# A nanobody against a DUF503 family protein

The target was a DUF503 family protein from Luteitalea sp., possibly a single domain of it: MTQLQELLERCREQLHAVPGVTGTGLGLKQGTTSDIVICVFVRPSTDVTKVKEVVEALVGTDRVEIQAMDTPEGSSSLPPTDDR

The starting binder was a nanobody (VHH) of 114 residues: QVQLVESGGGLVQVGGSLRLSCVVSGSVSSLPYVGWYRQAPGKRREMVADIILYAPPKYAGSVKGRFTISRDNAKKTSYLQMNNVKPEDTGVYYCRLLAQGDYWGQGTQVTVSS

Predicted complex (target, then binder):
Amino acid sequence: MTQLQELLERCREQLHAVPGVTGTGLGLKQGTTSDIVICVFVRPSTDVTKVKEVVEALVGTDRVEIQAMDTPEGSSSLPPTDDR
Amino acid sequence: QVQLVESGGGLVQVGGSLRLSCVVSGSVSSLPYVGWYRQAPGKRREMVADIILYAPPKYAGSVKGRFTISRDNAKKTSYLQMNNVKPEDTGVYYCRLLAQGDYWGQGTQVTVSS
């Protein structure tokens, strides 16, 4: 934990400089209950392939997970409206 | 093991130019982040310029327009072109690599004489 937190602190500025990245933090790897990784959050329209290449090169494939921010599900029921 | 070796430092007159090189050796497949930092006597180490893959280079305000950072991934080398140098550019220049670790070179001295 301390080593991963130190890595995140050292690389935080660089991770946020990657186009499409909106946030970083420590979190659980998806599908696990105890595996802590650096989570990198990206905008939904982000080119994840480029982000993955950079962030994995910065911190390591097994130390990072990219998470896309979800599109709001609640707005899908709104009827079409004028362009205003 | 990853090693960074800076070169190209030395004595330069005010208004002159120098080109610094940082050669990265060891088991590193790419240069996702390279930074150049400097430390003047009695001051903290400061970022001068850095470059990250897929983003434009960034520069400290004090060197913008005078210094240019570049990277050659095939040679695993970064360059810092220093033009129109000023006395305040005097210091030890360090190369930094972030690539699954945080690596620093030993530094190269740049001395600007009037």

The site was largely helical, running along target residues Leu7 to Ala17 and Lys50 to Arg63, with Val18, Pro19 and Gly60 in loops. From the nanobody's CDR1, Pro32 lay against target Ala57 and Leu58, and Tyr33 against Gln14. In CDR2, Ile52 met Gln14 and Val54, while Leu53 and Tyr54 covered the region around Glu53. In CDR3, Leu98 touched Cys11 and Gln14, Gln100 made main-chain hydrogen bonds with Ala57 and Leu58, and Asp102 paired with Arg10.

Residues are numbered sequentially along each chain, not by an antibody scheme. All structures and outcomes here were computed, and no affinity measurement supports them. Every substitution was made in the nanobody, and each mutant was compared with the current lead, the best design up to that point.

## 1. Tyr54→Lys

The CDR2 substitution Tyr54→Lys made predicted affinity fall sharply. The tyrosine had rested against target Lys50, Glu53 and Val54 and hydrogen-bonded to Glu53, whereas the mutant could not be placed reliably on the target. Lysine might in principle have paired with Glu53, but it lacked the broad ring and would have brought a positive charge near Lys50. The starting design remained the current lead.

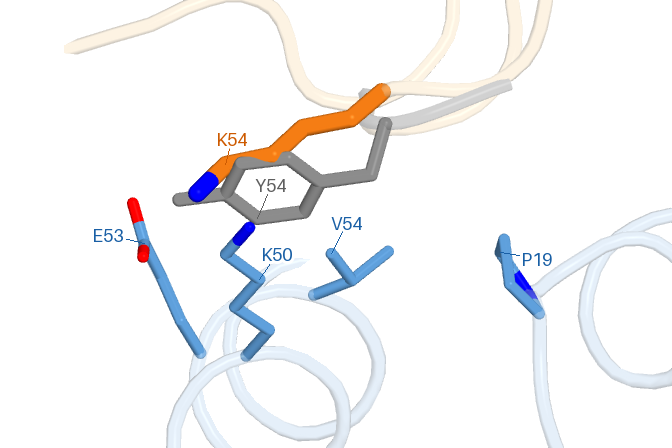
Tyr54→Lys laid onto the earlier pose, with the old side chain in gray, the new one in orange, and target Pro19, Lys50, Glu53 and Val54 in blue. Only one of the repeated predictions is pictured each time, with dashes for its possible hydrogen bonds; the description keeps to bonds found in a majority of the models.

## 2. Ala55→Gln

With Ala55→Gln, also in CDR2, predicted affinity rose. Alanine had only grazed target Ala17, but the longer glutamine reached Pro19 in the adjoining loop. Elsewhere, binder Arg96 gained a hydrogen bond to the backbone of Arg10, and the Gln100 backbone gained one to Arg63, although Ile52 lost touch with Val54 and Tyr54 with Lys50. The benefit probably combined added reach with a small resettling of the interface. This mutant became the current lead.

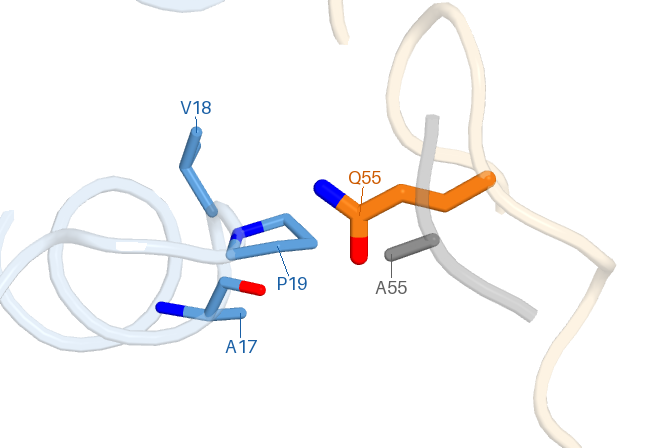
Ala55→Gln beside target Ala17, Val18 and Pro19.

## 3. Ile52→Val

Predicted affinity fell when CDR2 was trimmed by Ile52→Val. Valine still touched target Gln14, and binder Tyr54 recovered its contact with Lys50, but the hydrogen bond from Arg96 to the Arg10 backbone disappeared. One carbon shorter than isoleucine, valine may have filled this space less well. Ile52 was retained.

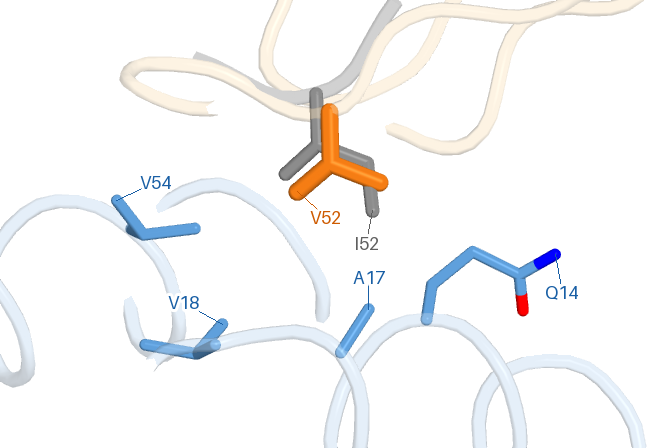
Ile52→Val with target Gln14, Ala17, Val18 and Val54.

## 4. Ala99→Phe

Ala99→Phe in CDR3 left predicted affinity essentially unchanged. Despite its size, phenylalanine merely brushed target Ala57 and Leu58, as alanine had. Binder Leu98 and Gly101 picked up contacts with Leu58, and Tyr54 with Lys50, while Gln100 lost Val59. The ring apparently found little surface to bury, and the current lead kept its alanine.

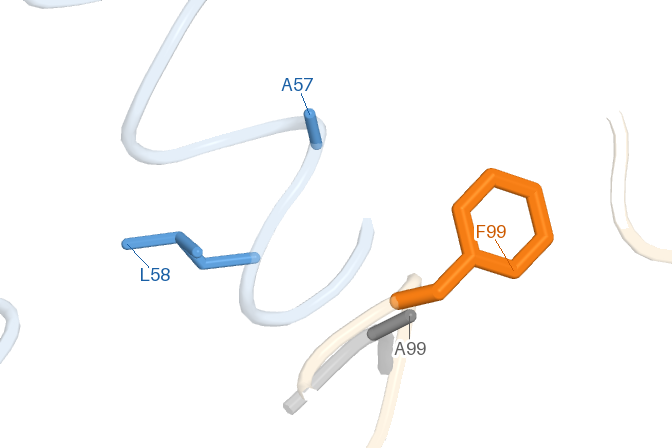
Ala99→Phe near target Ala57 and Leu58.

## 5. Pro32→Phe

A steep fall in predicted affinity followed Pro32→Phe in CDR1. Proline had sat against target Ala57 and Leu58; with phenylalanine, no dependable binding geometry emerged. Both side chains are nonpolar, so the likelier causes were excess bulk against the helix and the loss of proline's restraint on the loop. The mutant was discarded.

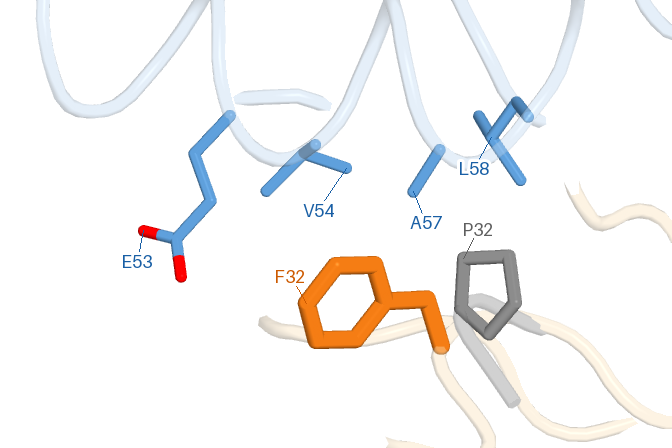
Pro32→Phe with target Glu53, Val54, Ala57 and Leu58.

## 6. Tyr33→Asn

At the next CDR1 position, Tyr33→Asn lowered predicted affinity greatly. Tyrosine had lain against target Gln14, and without it the modelled complex became uncertain. Asparagine can hydrogen-bond to glutamine, but it was probably too short to replace the surface of an aromatic ring. Tyr33 stayed.

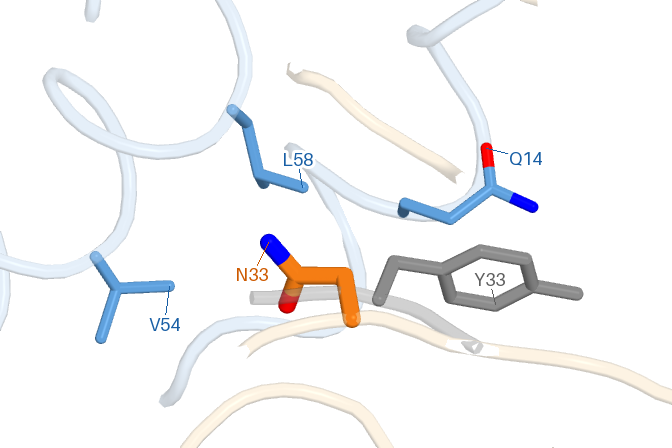
Tyr33→Asn superimposed on the earlier pose, near target Gln14, Val54 and Leu58.

## 7. Pro32→Ala

The CDR1 mutant Pro32→Ala showed a fall in predicted affinity. Alanine touched the same target residues as proline, Ala57 and Leu58, so the contacts alone did not explain it. The decline was milder than with phenylalanine, suggesting that a small residue fitted here but that proline's ring added useful shape or rigidity. The current lead was unchanged.

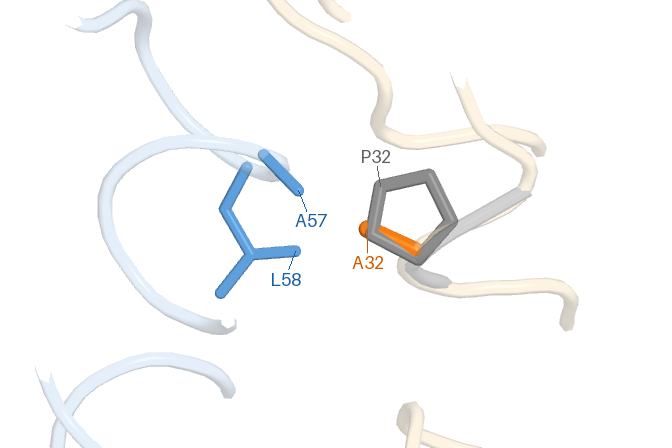
Pro32→Ala against target Ala57 and Leu58.

## 8. Asp102→Glu

Lengthening a CDR3 side chain through Asp102→Glu raised predicted affinity. Both acids lay against target Arg10 and formed a salt bridge with it. Around them, binder Arg96 gained a hydrogen bond to Gln14, Leu98 reached Leu58, and Tyr54 regained Lys50, while Pro32 gave up Leu58 and Gln100 gave up Val59. The extra methylene may have preserved the ion pair while letting neighbouring residues settle more favourably. The mutant, carrying Gln55 and Glu102, became the current lead.

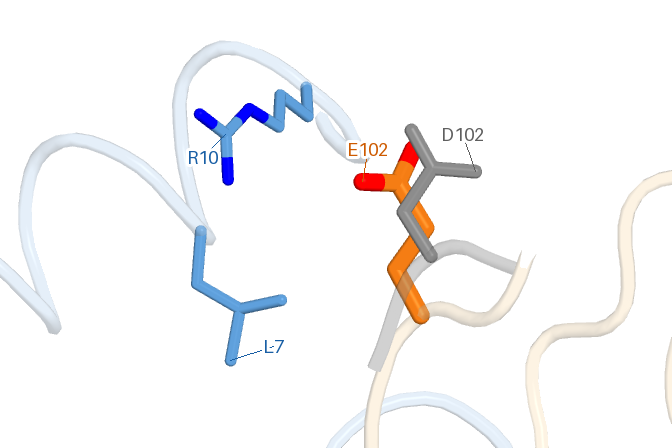
Asp102→Glu with target Leu7 and Arg10.

## 9. Leu98→Gln and Gln100→Glu

When Leu98→Gln and Gln100→Glu were combined in CDR3, predicted affinity fell a long way. Gln98 kept leucine's contacts with target Cys11 and Leu58 and added a hydrogen bond to the Leu58 backbone, but lost Gln14. Glu100 preserved the main-chain bonds to Ala57 and Leu58 and touched Val59, yet the backbone bond to Arg63 vanished. Binder Pro32 regained Leu58.

Placing a polar amide between nonpolar residues may have cost more in shed water than its hydrogen bond repaid, though the new charge could also have been responsible. Neither substitution was kept.

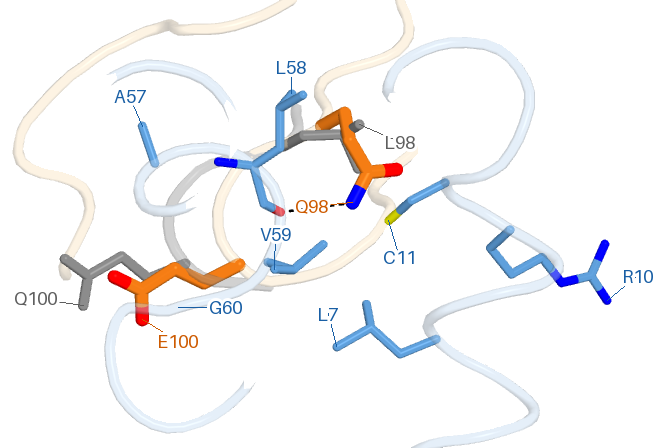
Leu98→Gln and Gln100→Glu among target Arg10, Cys11, Ala57, Leu58, Val59 and Gly60.

## 10. Tyr33→Asn with Glu102 present

Tyr33→Asn, now made in the lead containing Glu102, caused a large fall in predicted affinity. The ring that had met target Gln14 was gone, and once more no trustworthy arrangement was found. The changes around CDR3 had evidently not made this CDR1 contact dispensable, and tyrosine remained.

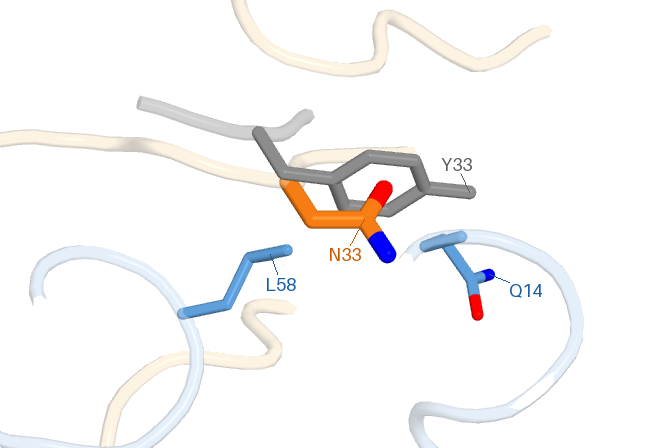
Tyr33→Asn beside target Gln14 and Leu58.

## 11. Pro32→Arg

Predicted affinity plunged with Pro32→Arg. In the current lead, proline touched target Ala57, while the arginine mutant had no well-defined position on the target. A long, charged side chain was probably ill suited to this close, nonpolar approach. Proline, having outperformed small, aromatic and basic replacements, was retained.

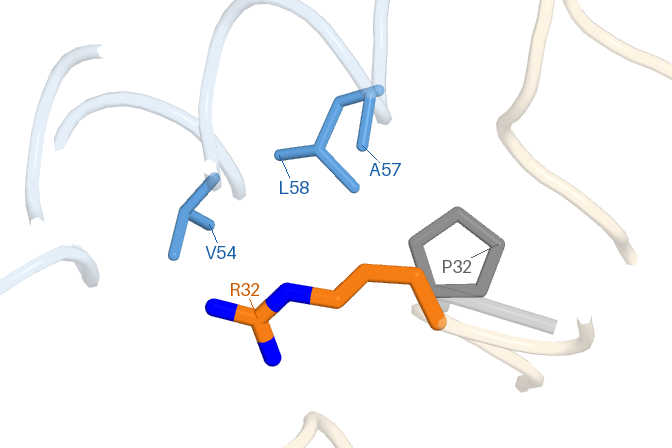
Pro32→Arg overlaid on the earlier pose, with target Val54, Ala57 and Leu58.

## 12. Asp50→Gln and Leu98→Arg

Pairing Asp50→Gln in CDR2 with Leu98→Arg in CDR3 sent predicted affinity far down. Asp50 had only skimmed target Gln14, whereas Leu98 had nestled among Cys11, Gln14 and Leu58. The mutant gave no credible complex. Arginine would have put a positive charge into a largely nonpolar patch near target Arg10, but the effect of losing Asp50 could not be separated from this. Both substitutions were dropped.

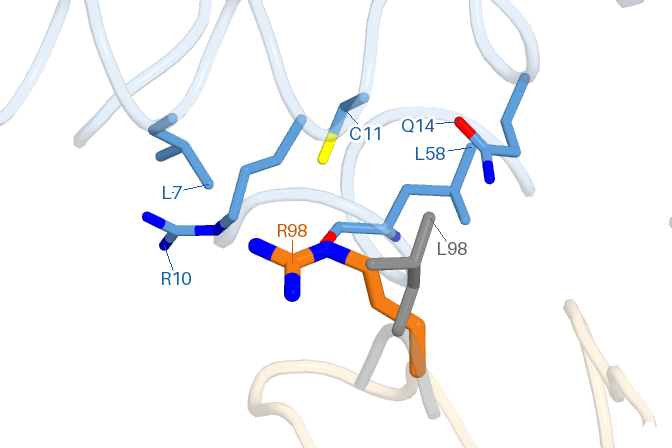
Leu98→Arg with target Leu7, Arg10, Cys11, Gln14 and Leu58.

## 13. Tyr33→Ile

For Tyr33→Ile, predicted affinity fell heavily. With the tyrosine no longer against target Gln14, the nanobody's placement was unresolved. Since nonpolar isoleucine fared as poorly as polar asparagine, the position seemed to require something both lacked, such as tyrosine's reach, flat ring or hydroxyl. The current lead stood.

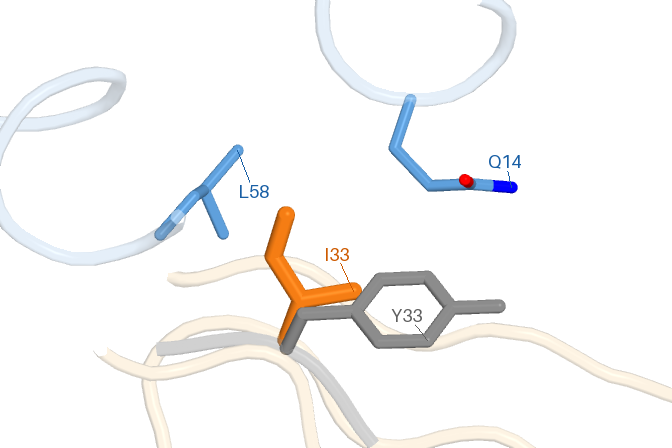
Tyr33→Ile set onto the earlier pose, near target Gln14 and Leu58.

## 14. Ala99→Val

Predicted affinity held about level after Ala99→Val. Valine, like alanine, made only glancing contact with target Ala57 and Leu58, and the rest of the interface kept its contacts. Together with the phenylalanine mutant, this suggested that the CDR3 position tolerated nonpolar side chains of varied size without drawing much from them. Valine was not adopted.

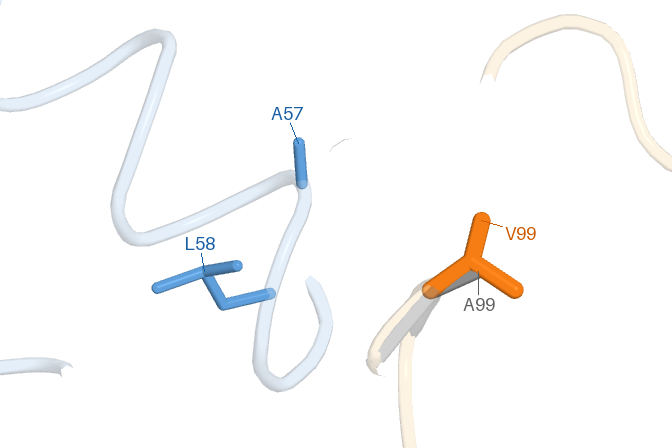
Ala99→Val next to target Ala57 and Leu58.

## 15. Tyr33→Phe and Leu53→Arg

The double mutant with Tyr33→Phe in CDR1 and Leu53→Arg in CDR2 suffered a severe fall in predicted affinity. Tyr33 had contacted target Gln14, and Leu53 had contacted Val54; no convincing binding mode survived their replacement. The missing hydroxyl, a charge against nonpolar Val54, or both might have been the cause. The mutant was set aside without establishing whether phenylalanine alone could serve at position 33.

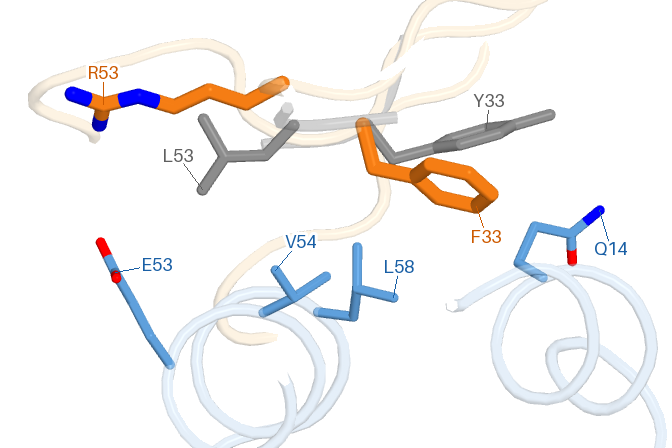
Tyr33→Phe and Leu53→Arg overlaid on the earlier pose, with target Gln14, Glu53, Val54 and Leu58.

## 16. Gln100→Phe and Gly101→Asp

Gln100→Phe and Gly101→Asp, neighbours in CDR3, together made predicted affinity fall. Phe100 kept the backbone hydrogen bonds and the contact with target Gly60, and also spread onto Glu56 and Ala57. Asp101 formed a salt bridge with Arg63, but glycine's main-chain bond to Leu58 was lost. An exposed ion pair may have been poor compensation for that bond and for glycine's conformational freedom, although neither substitution was tested alone. The pair was not carried forward.

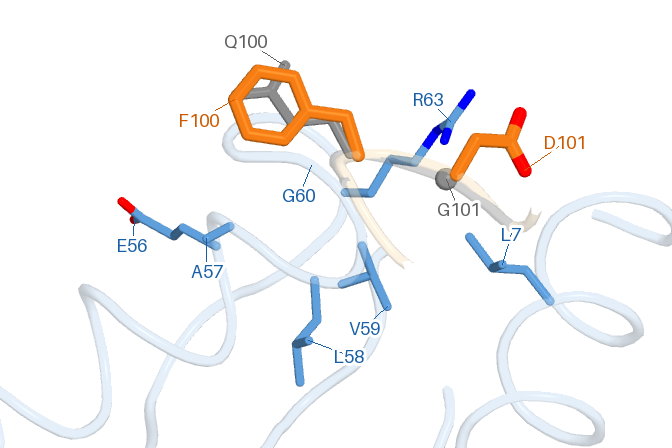
Gln100→Phe and Gly101→Asp with target Glu56, Ala57, Leu58, Gly60 and Arg63.

## 17. Ile52→Leu and Ala99→Phe

Combining Ile52→Leu in CDR2 with Ala99→Phe in CDR3 brought a rise in predicted affinity. Isoleucine had touched target Gln14, whereas leucine settled against nonpolar Ala17, Val18 and Leu58. Binder Pro32 also recovered its contact with Leu58, while Phe99 stayed at the margin of Ala57 and Leu58.

Phe99 alone had made little difference in an earlier lead, which pointed to Leu52 as the likelier contributor, though a joint effect was not excluded. Leucine branches farther from the backbone than isoleucine or valine, and that may have let it reach the nonpolar patch. Both substitutions were kept.

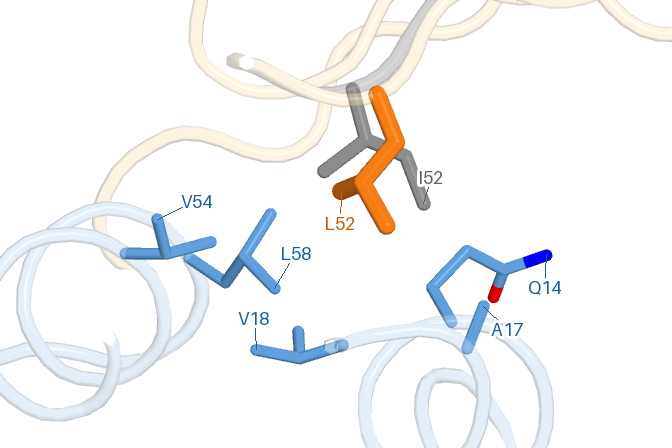
Ile52→Leu among target Gln14, Ala17, Val18, Val54 and Leu58.

## The resulting design and the target's preferences

The best design carried Ile52→Leu, Ala55→Gln, Ala99→Phe and Asp102→Glu. Its predicted affinity was far above that of the starting nanobody, and its interface was modelled with confidence.

Its sequence was: QVQLVESGGGLVQVGGSLRLSCVVSGSVSSLPYVGWYRQAPGKRREMVADILLYQPPKYAGSVKGRFTISRDNAKKTSYLQMNNVKPEDTGVYYCRLLFQGEYWGQGTQVTVSS

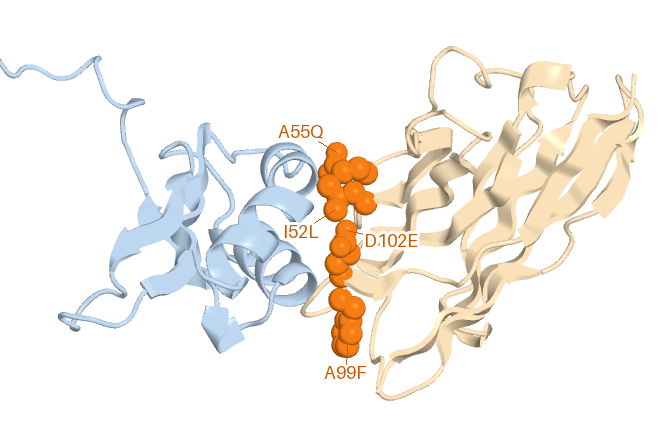
The whole final complex, with the target in pale blue, the binder in pale orange, and side chains that differ from the start as orange spheres.

The predictions favoured compact, nonpolar side chains around target Leu58: proline at binder position 32 and leucines at 52 and 98. They favoured tyrosine at 33 against target Gln14, and at 54 against Lys50, Glu53 and Val54, with Leu53 alongside. Extra reach helped at position 55, where glutamine met target Pro19, and at 102, where glutamate paired with Arg10. Binder Arg96, Gln100 and Gly101 completed the modelled interface with hydrogen bonds, many involving the main chain, while position 99 accepted alanine, valine or phenylalanine.

The predictions argued against replacing Pro32, especially with a bulky residue, removing the ring at 33 or 54, or shortening residue 52. Polar or charged replacements for Leu53 and Leu98 were also disfavoured, though only in double mutants. A new hydrogen bond or salt bridge was no assurance of higher predicted affinity when it came at the expense of nonpolar packing or existing backbone bonds.